# Side-chain swaps in a nanobody against a sulfurtransferase

The target, a sulfurtransferase: MTQDQTLNDSHQQNKAIEQDDEGYLLDLESWTETIANAIAQGEGITLGAEHWEIIYLLRRFYEEYGISPVIRVLVKTVKEELGADKGNSIYLMQLFPGSPAKLAAKIAGLPKPTNCL

The starting nanobody, numbered sequentially rather than by an antibody scheme: QLQLVESGGGLVQAGGSLRLSCTASGSTFKMGWFRQGPGKEREFVASIMPLFDRTYYVDSVKGRFTISRDNAKNTLYLQMNSLKSEDTAVYYCAASTLIFEDEYDHWGKGTRVTVSS

A model of the two together, with the target as the first chain:
């Protein structure tokens, strides 16, 4: 019991994060904010309050619906849940450059986005 | 099959208050209230979003009506204060059960609200 408490932080720094060939987390249940920061750092992103807001929206979406949303659905969901000033492609591209839905899902420890249930 | 059952309607004097309830028999995404006054088309009143509970209101009820829900009880509420004769209508609970659709696809039978002068 006490041995595990002492070693957790140092062992966590030394463990490789298990990701698939596209960068998605292999064990979704192992996700932590530390893992999210590590994935984002590998993509050149420092996570701020606005990033975390989208990350937790995605995790709630996955908890409720069992999928990661593609960009059109993500934009719609952000608009409805967080407002039109955030629910647009420009805002999401600024936070998650390139493929916002894919990049945000990776950082959030969720599966690759899909239209299908 | 999802069922929505409204209650709480009745006769009330102008300036008074009523609280409507709607109990859902199963899982829903977004939920809302609509109303249909005598000789009028059904109109949107208020809605609440499924993930972070963001609310929306038609302008004529802002500041007077409050939508809320209790997820543990699968119950949607509409607190109606400062009622006006123009609020006289049958009030319908509505829910979306399809995450990729913008439409409400399940409707209650409605509860009648009559506001007397």
């Amino acid at each position: 019991m006490t041995q595990d408490q002492t070693l957790n932080d140092s062992h966590q720094q030394n463990k490789a994060i298990e990701q698939d060939d596209e960068g998605y987390l292999l064990d979704l249940e192992s996700w932590t904010e530390t893992i999210a920061n590590a994935i984002a750092q590998g993509e050149g992103i420092t996570l701020g309050a606005e990033h975390w807001e989208i990350i937790y929206l995605l995790r709630r979406f996955y908890e409720e619906y069992g999928i990661s949303p593609v960009i059109r659905v993500l934009v719609k969901t952000v608009k409805e849940e967080l407002g039109a000033d955030k629910g647009n492609s420009i805002y999401l591209m600024q936070l998650f450059p390139g493929s916002p839905a894919k990049l945000a899902a990776k950082i959030a420890g969720l599966p690759k986005p899909t239209n299908c249930l | 099959q999802l069922q929505l059952v409204e209650s709480g309607g009745g006769l009330v004097q102008a300036g008074g208050s009523l609280r409507l309830s709607c109990t859902a028999s199963g899982s829903t995404f977004k939920m809302g209230w609509f109303r249909q006054g005598p000789g009028k088309e059904r109109e949107f009143v208020a809605s609440i979003m499924p993930l972070f509970d963001r609310t929306y209101y038609v302008d004529s009820v802002k500041g007077r009506f409050t939508i809320s829900r209790d997820n543990a009880k699968n119950t949607l509420y509409l607190q109606m204060n400062s009622l006006k004769s123009e609020d006289t209508a049958v009030y319908y609970c509505a829910a979306s059960t399809l995450i990729f659709e913008d439409e409400y696809d399940h409707w209650g039978k409605g509860t009648r609200v009559t506001v007397s002068s």

All structures here were computed, and every binding outcome was a prediction drawn from them, not a measurement.

## Binder residues around target E80 and E81

The first variant, R54Y, sharply decreased predicted affinity. Binder R54 had rested against target E81, whereas with tyrosine the complex could not be modelled reliably. A flexible, positive side chain plausibly suited this acidic spot better than a rigid, neutral ring. The starting sequence remained the working design.

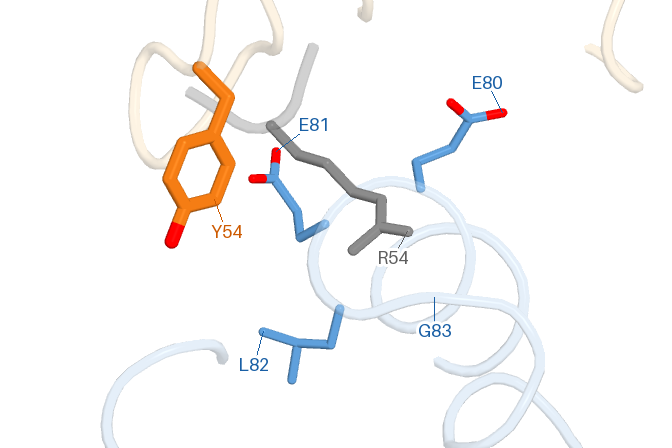
R54Y, with the old side chain in gray, the new one in orange, and target E80, E81, L82 and G83 in blue. Each close-up shows one of several predicted models, with close polar atoms joined by dashes; the text follows the consensus of the predictions, so the two can differ.

K30Y+R54L was strongly disfavored by the calculation. Binder K30 had formed a salt bridge with target E80, despite lying near the like charge of target K76, and binder R54 had touched target E81. No dependable pose remained. Removing both positive charges beside these glutamates may have been costly, but the two effects could not be separated.

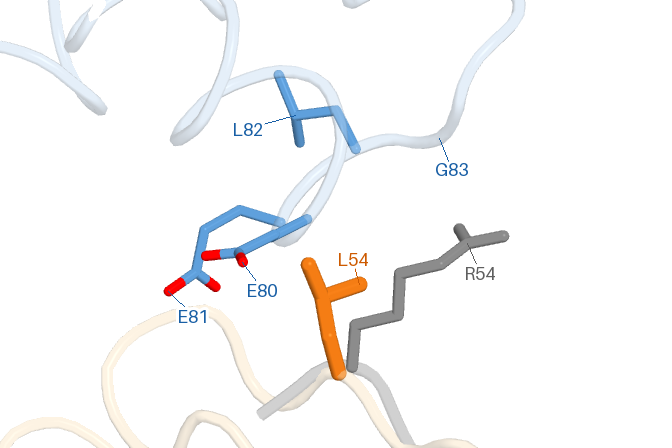
R54L near target E80, E81 and L82, with the variant laid onto the earlier design's pose.

F52W was predicted to be highly deleterious. Binder F52 had nestled against target L57, R60 and L82 while its backbone hydrogen-bonded to target E81. The tryptophan variant had no clear placement, suggesting that this largely nonpolar niche had room for a phenyl ring but not the larger indole.

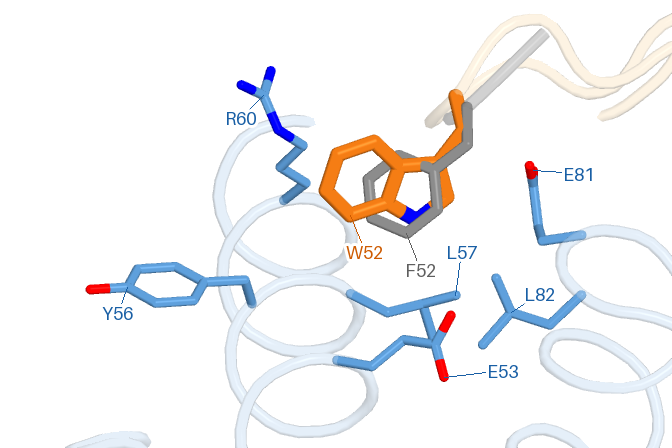
F52W beside target L57, R60, E81 and L82.

With F52W+D102F, predicted affinity again fell steeply. Besides enlarging the ring at position 52, this variant removed the salt bridge from binder D102 to target K76, along with a possible repulsion from target E80. Its pose was uncertain. Since F52W alone had been so damaging, little could be learned about D102F.

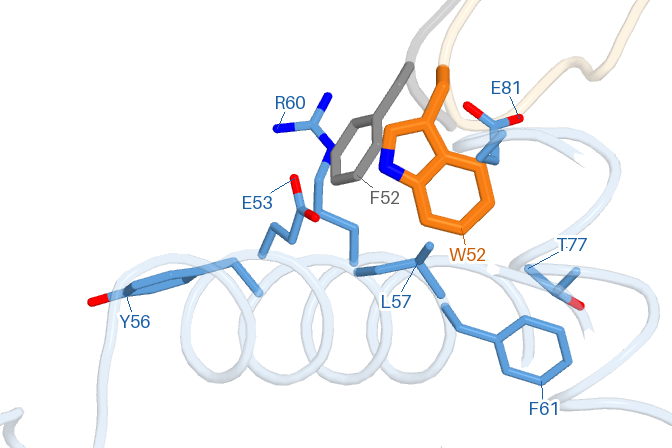
F52W in the double variant, with target Y56, L57, R60, F61 and E81.

The calculation heavily disfavored L51W. Binder L51 had sat among target R60, F61, E64, Y65 and E81, with a backbone hydrogen bond to the last of these. Tryptophan left the binding geometry unresolved, probably because a side chain already so enclosed had little space to grow.

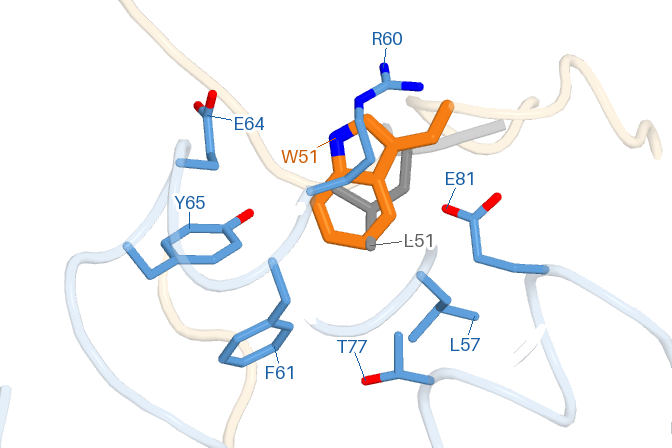
L51W among target R60, F61, E64, Y65 and E81.

M49Y decreased predicted affinity, though less severely than the preceding swaps. Binder M49 had lain against target E80 and E81, and no trustworthy pose emerged with tyrosine. A bulky ring may have crowded those glutamates. The working design was still the starting sequence.

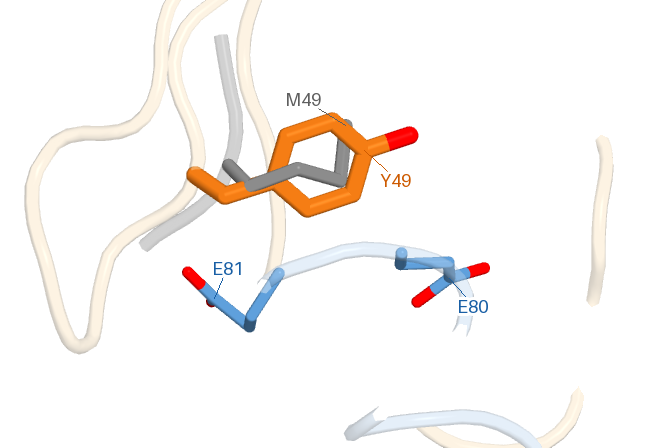
M49Y next to target E80 and E81.

## The binder's CDR3 loop and position 49

D53H+F100I increased predicted affinity and became the working design. At binder position 53, histidine only grazed target E81, as aspartate had, but it removed a negative charge near that glutamate. In CDR3, the third antigen-binding loop, F100 had contacted target V73, N115 and L117, whereas I100 lay against target R72 and V73.

Contacts shifted elsewhere too. Binder T28 gained a backbone hydrogen bond to target Y65 and binder N71 met target E64, while binder L51 and I99 lost their packing against target Y65. Either charge relief or a reseated loop could have helped, and neither swap was tested alone.

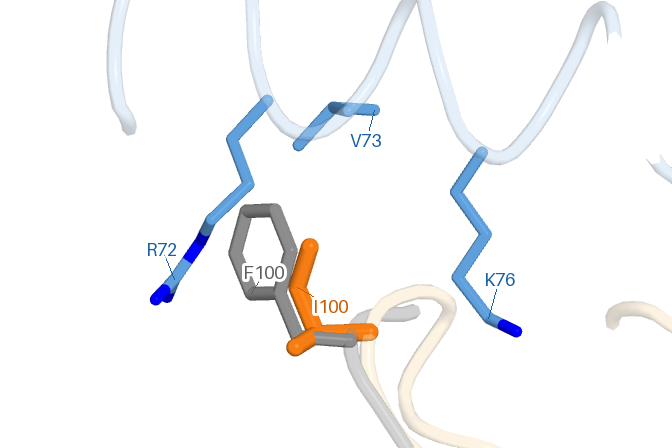
F100I with target R72, V73 and K76, the old binder laid onto the new pose.

Adding E101P to this working design was predicted to be strongly deleterious. Binder E101 had only brushed target K76, yet the proline variant could not be placed with confidence. So faint a contact did not explain the loss. Proline restricts the backbone, which may have conflicted with the way this particular design sat on the target.

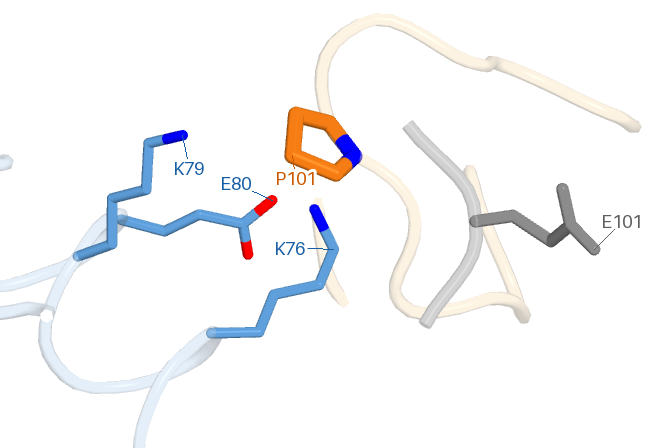
E101P near target K76, K79 and E80, with the variant laid onto the earlier design's pose.

M49G was favored by the calculation and was carried forward. Where methionine had pressed on target E80 and E81, glycine hardly reached them. Binder F29 now gained packing against target K76, T77 and E80. In exchange, binder F52 lost contact with target L82, and binder R54 gave up its packing against target E81 and its hydrogen bond to the target L82 backbone. Taken with M49Y, this suggested that bulk at position 49 was an obstacle, and that removing it let F29 settle onto the target helix.

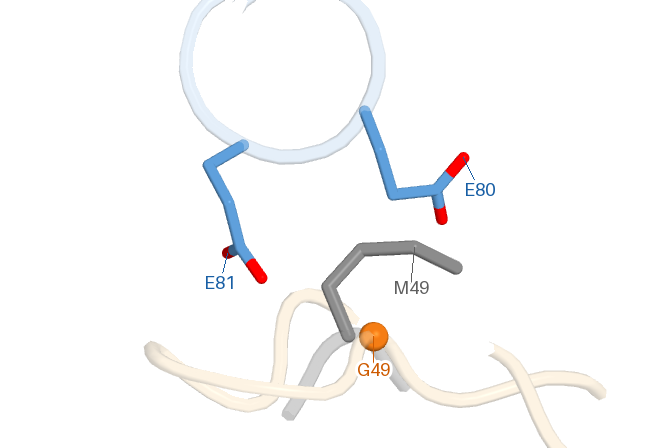
M49G next to target E80 and E81.

## Nonpolar contacts along the target helices

F52E+I99V brought a large decrease in predicted affinity. Binder F52 had been leaning on target L57, R60 and E81, and binder I99 on target L117. The variant had no convincing pose. Glutamate replaced a nonpolar ring with a negative charge near target E81, while valine shortened a hydrophobic contact, so either swap could have been responsible.

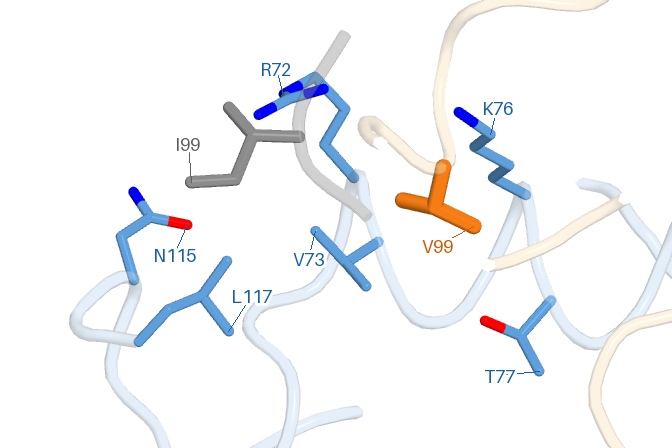
I99V near target R72, V73 and L117, with the variant laid onto the earlier design's pose.

F29W was also strongly disfavored. Binder F29 had fitted against target K76, T77 and E80, where a ring can cover the carbon portions of polar side chains. With tryptophan, the model no longer settled on an arrangement, perhaps because the wider ring could not lie as close to the helix.

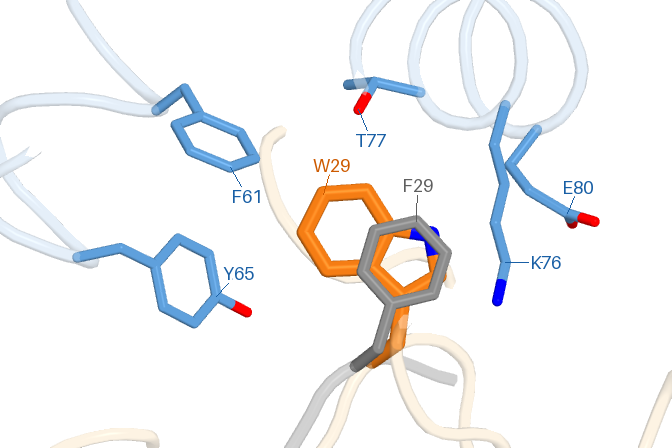
F29W beside target Y65, K76, T77 and E80.

R54S+L98I was predicted to be deleterious. Binder R54 had only skimmed target residues E80 to G83, whereas S54 packed against target E81 and hydrogen-bonded to its side chain and backbone. Binder L98 had reached target F61, Y65 and L117, but isoleucine, which branches nearer the backbone, kept only the aromatic partners. Elsewhere, binder F52 regained target L82, binder Y56 bonded to the target E80 backbone, and binder P50 lost target E81. The added hydrogen bonds did not make a better design, and neither swap was kept.

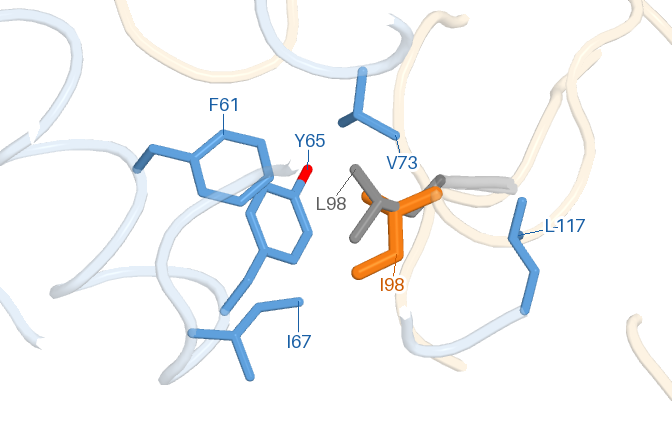
L98I among target F61, Y65, I67, V73 and L117.

Predicted affinity dropped markedly with K30Y+L98M. Binder K30 had supplied packing and a salt bridge to target E80, and binder L98 had occupied the hydrophobic patch of target F61, Y65 and L117. The new contacts were too uncertain to read. Both variants containing K30Y fared badly, hinting that a ring fitted poorly there, but each carried a second swap.

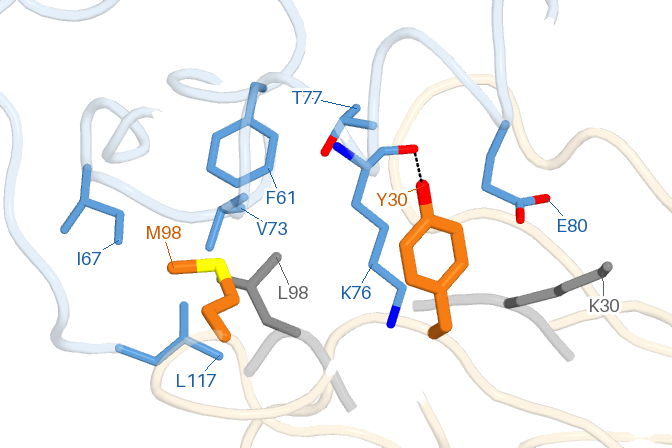
K30Y+L98M with target F61, V73, K76, E80 and L117.

## The binder's CDR2 region and target E81

P50S was predicted to be very harmful to binding. Binder P50 had rested on target E81, and the serine variant lacked a credible pose. Beyond that contact, the proline ring may have held neighboring L51 and F52 in a shape that matched the target, which a more flexible serine would do less well.

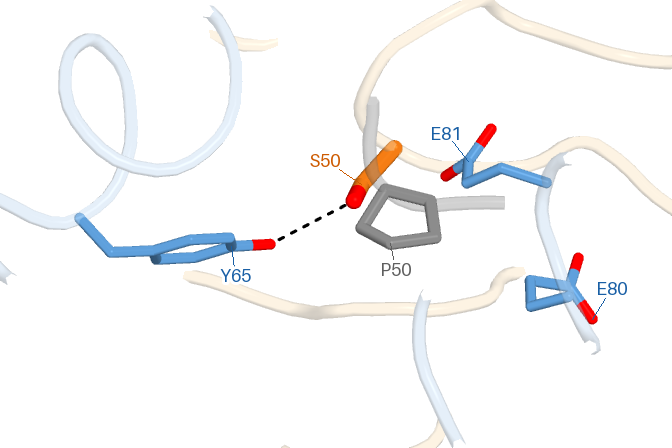
P50S near target Y65, E80 and E81.

R54S on its own decreased predicted affinity. Serine again replaced arginine's glancing contacts with hydrogen bonds to the side chain and backbone of target E81, while binder F29 lost its packing against target E80. This swap was therefore unfavorable even without L98I. Every replacement tried at position 54 had removed a positive charge, so arginine may have contributed through attraction to the nearby glutamates, which does not require close packing.

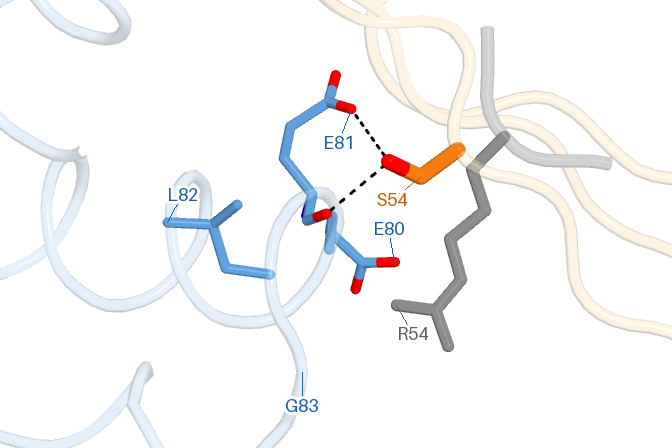
R54S beside target E80, E81, L82 and G83.

## The binder loops near target K76 and Y65

E101P, now made in the working design containing G49, increased predicted affinity and was kept. In this background binder E101 had formed a salt bridge with target R72. Proline instead lay against target K76, and binder D102 gained both packing and a salt bridge with that lysine. Meanwhile, binder F29 lost target K76, and binder K30 lost its salt bridge to target E80.

Proline may have steadied the loop with D102 facing the target. Only M49G distinguished this variant from the earlier, strongly disfavored E101P variant, so the predicted effect of the swap depended on a residue far away in the sequence.

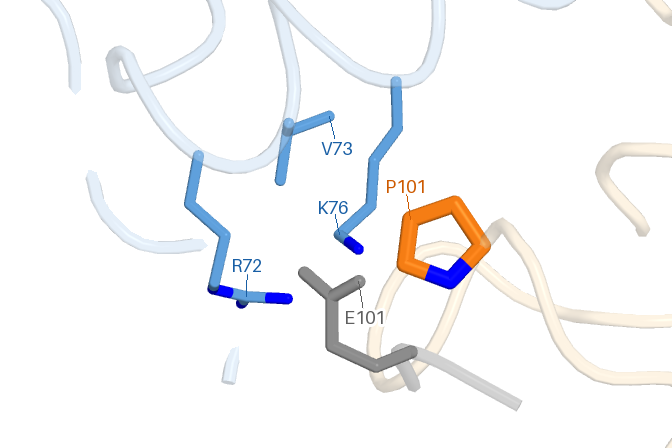
E101P with target R72, V73 and K76, the old binder laid onto the new pose.

T28S was strongly disfavored against the new working design. Serine preserved the backbone hydrogen bond to target Y65. Elsewhere, binder K30 recovered its salt bridge with target E80, and binder I99 lost a backbone hydrogen bond to target R72. These modest changes did not readily explain so large a penalty for removing a methyl group.

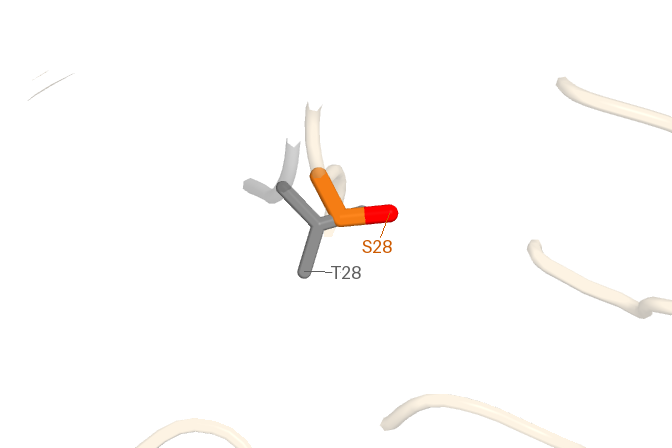
T28S, with no target residue close enough to be drawn.

For F29R+K30P, the calculation gave a steep decrease in affinity. Binder F29 had contacted target Y65, T77 and E80, with binder K30 also against E80, and the variant could not be positioned reliably. Arginine replaced a ring with a positive charge near target K76, while proline may have distorted the backbone. Their separate effects remained unknown.

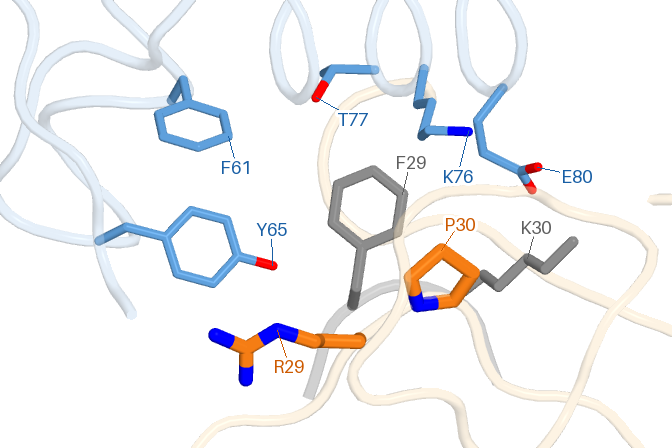
F29R+K30P near target Y65, K76, T77 and E80, with the variant laid onto the earlier design's pose.

## The interface as a whole

The best design carried M49G+D53H+F100I+E101P. It ranked far above the start in predicted binding, and its interface was modelled with confidence.

Its sequence: QLQLVESGGGLVQAGGSLRLSCTASGSTFKMGWFRQGPGKEREFVASIGPLFHRTYYVDSVKGRFTISRDNAKNTLYLQMNSLKSEDTAVYYCAASTLIIPDEYDHWGKGTRVTVSS

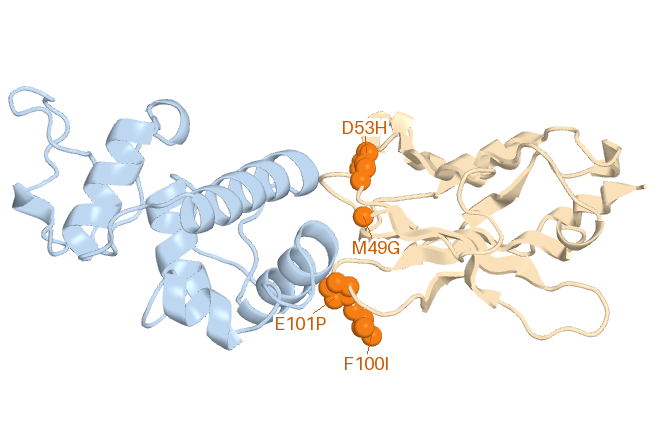
The whole final complex, with the target in pale blue, the binder in pale orange and the side chains that differ from the start as orange spheres.

The predictions favored nonpolar side chains of closely matched size against the target helices. Binder L51 and F52 covered target L57 and R60 while their backbones bonded to target E81, with binder P50 alongside. Binder F29 lay against target Y65, T77 and E80, binder L98 against target F61, Y65 and C116, and binder I99 against target L117.

Around this core, the favored design placed binder T28 and N71 in hydrogen bonds with target Y65 and E64, respectively. It kept positive K30 and R54 near target E80 and E81, and paired acidic D102 with target K76. The calculation preferred glycine at binder position 49, H53 and I100 as a pair, and proline at 101 only once G49 was present.

The predictions argued against tryptophan at binder positions 29, 51 and 52, tyrosine at 49, serine at 28 or 50, and the neutral replacements tried at 54. Overall, they favored a snug fit and complementary charge over added bulk or extra hydrogen bonds.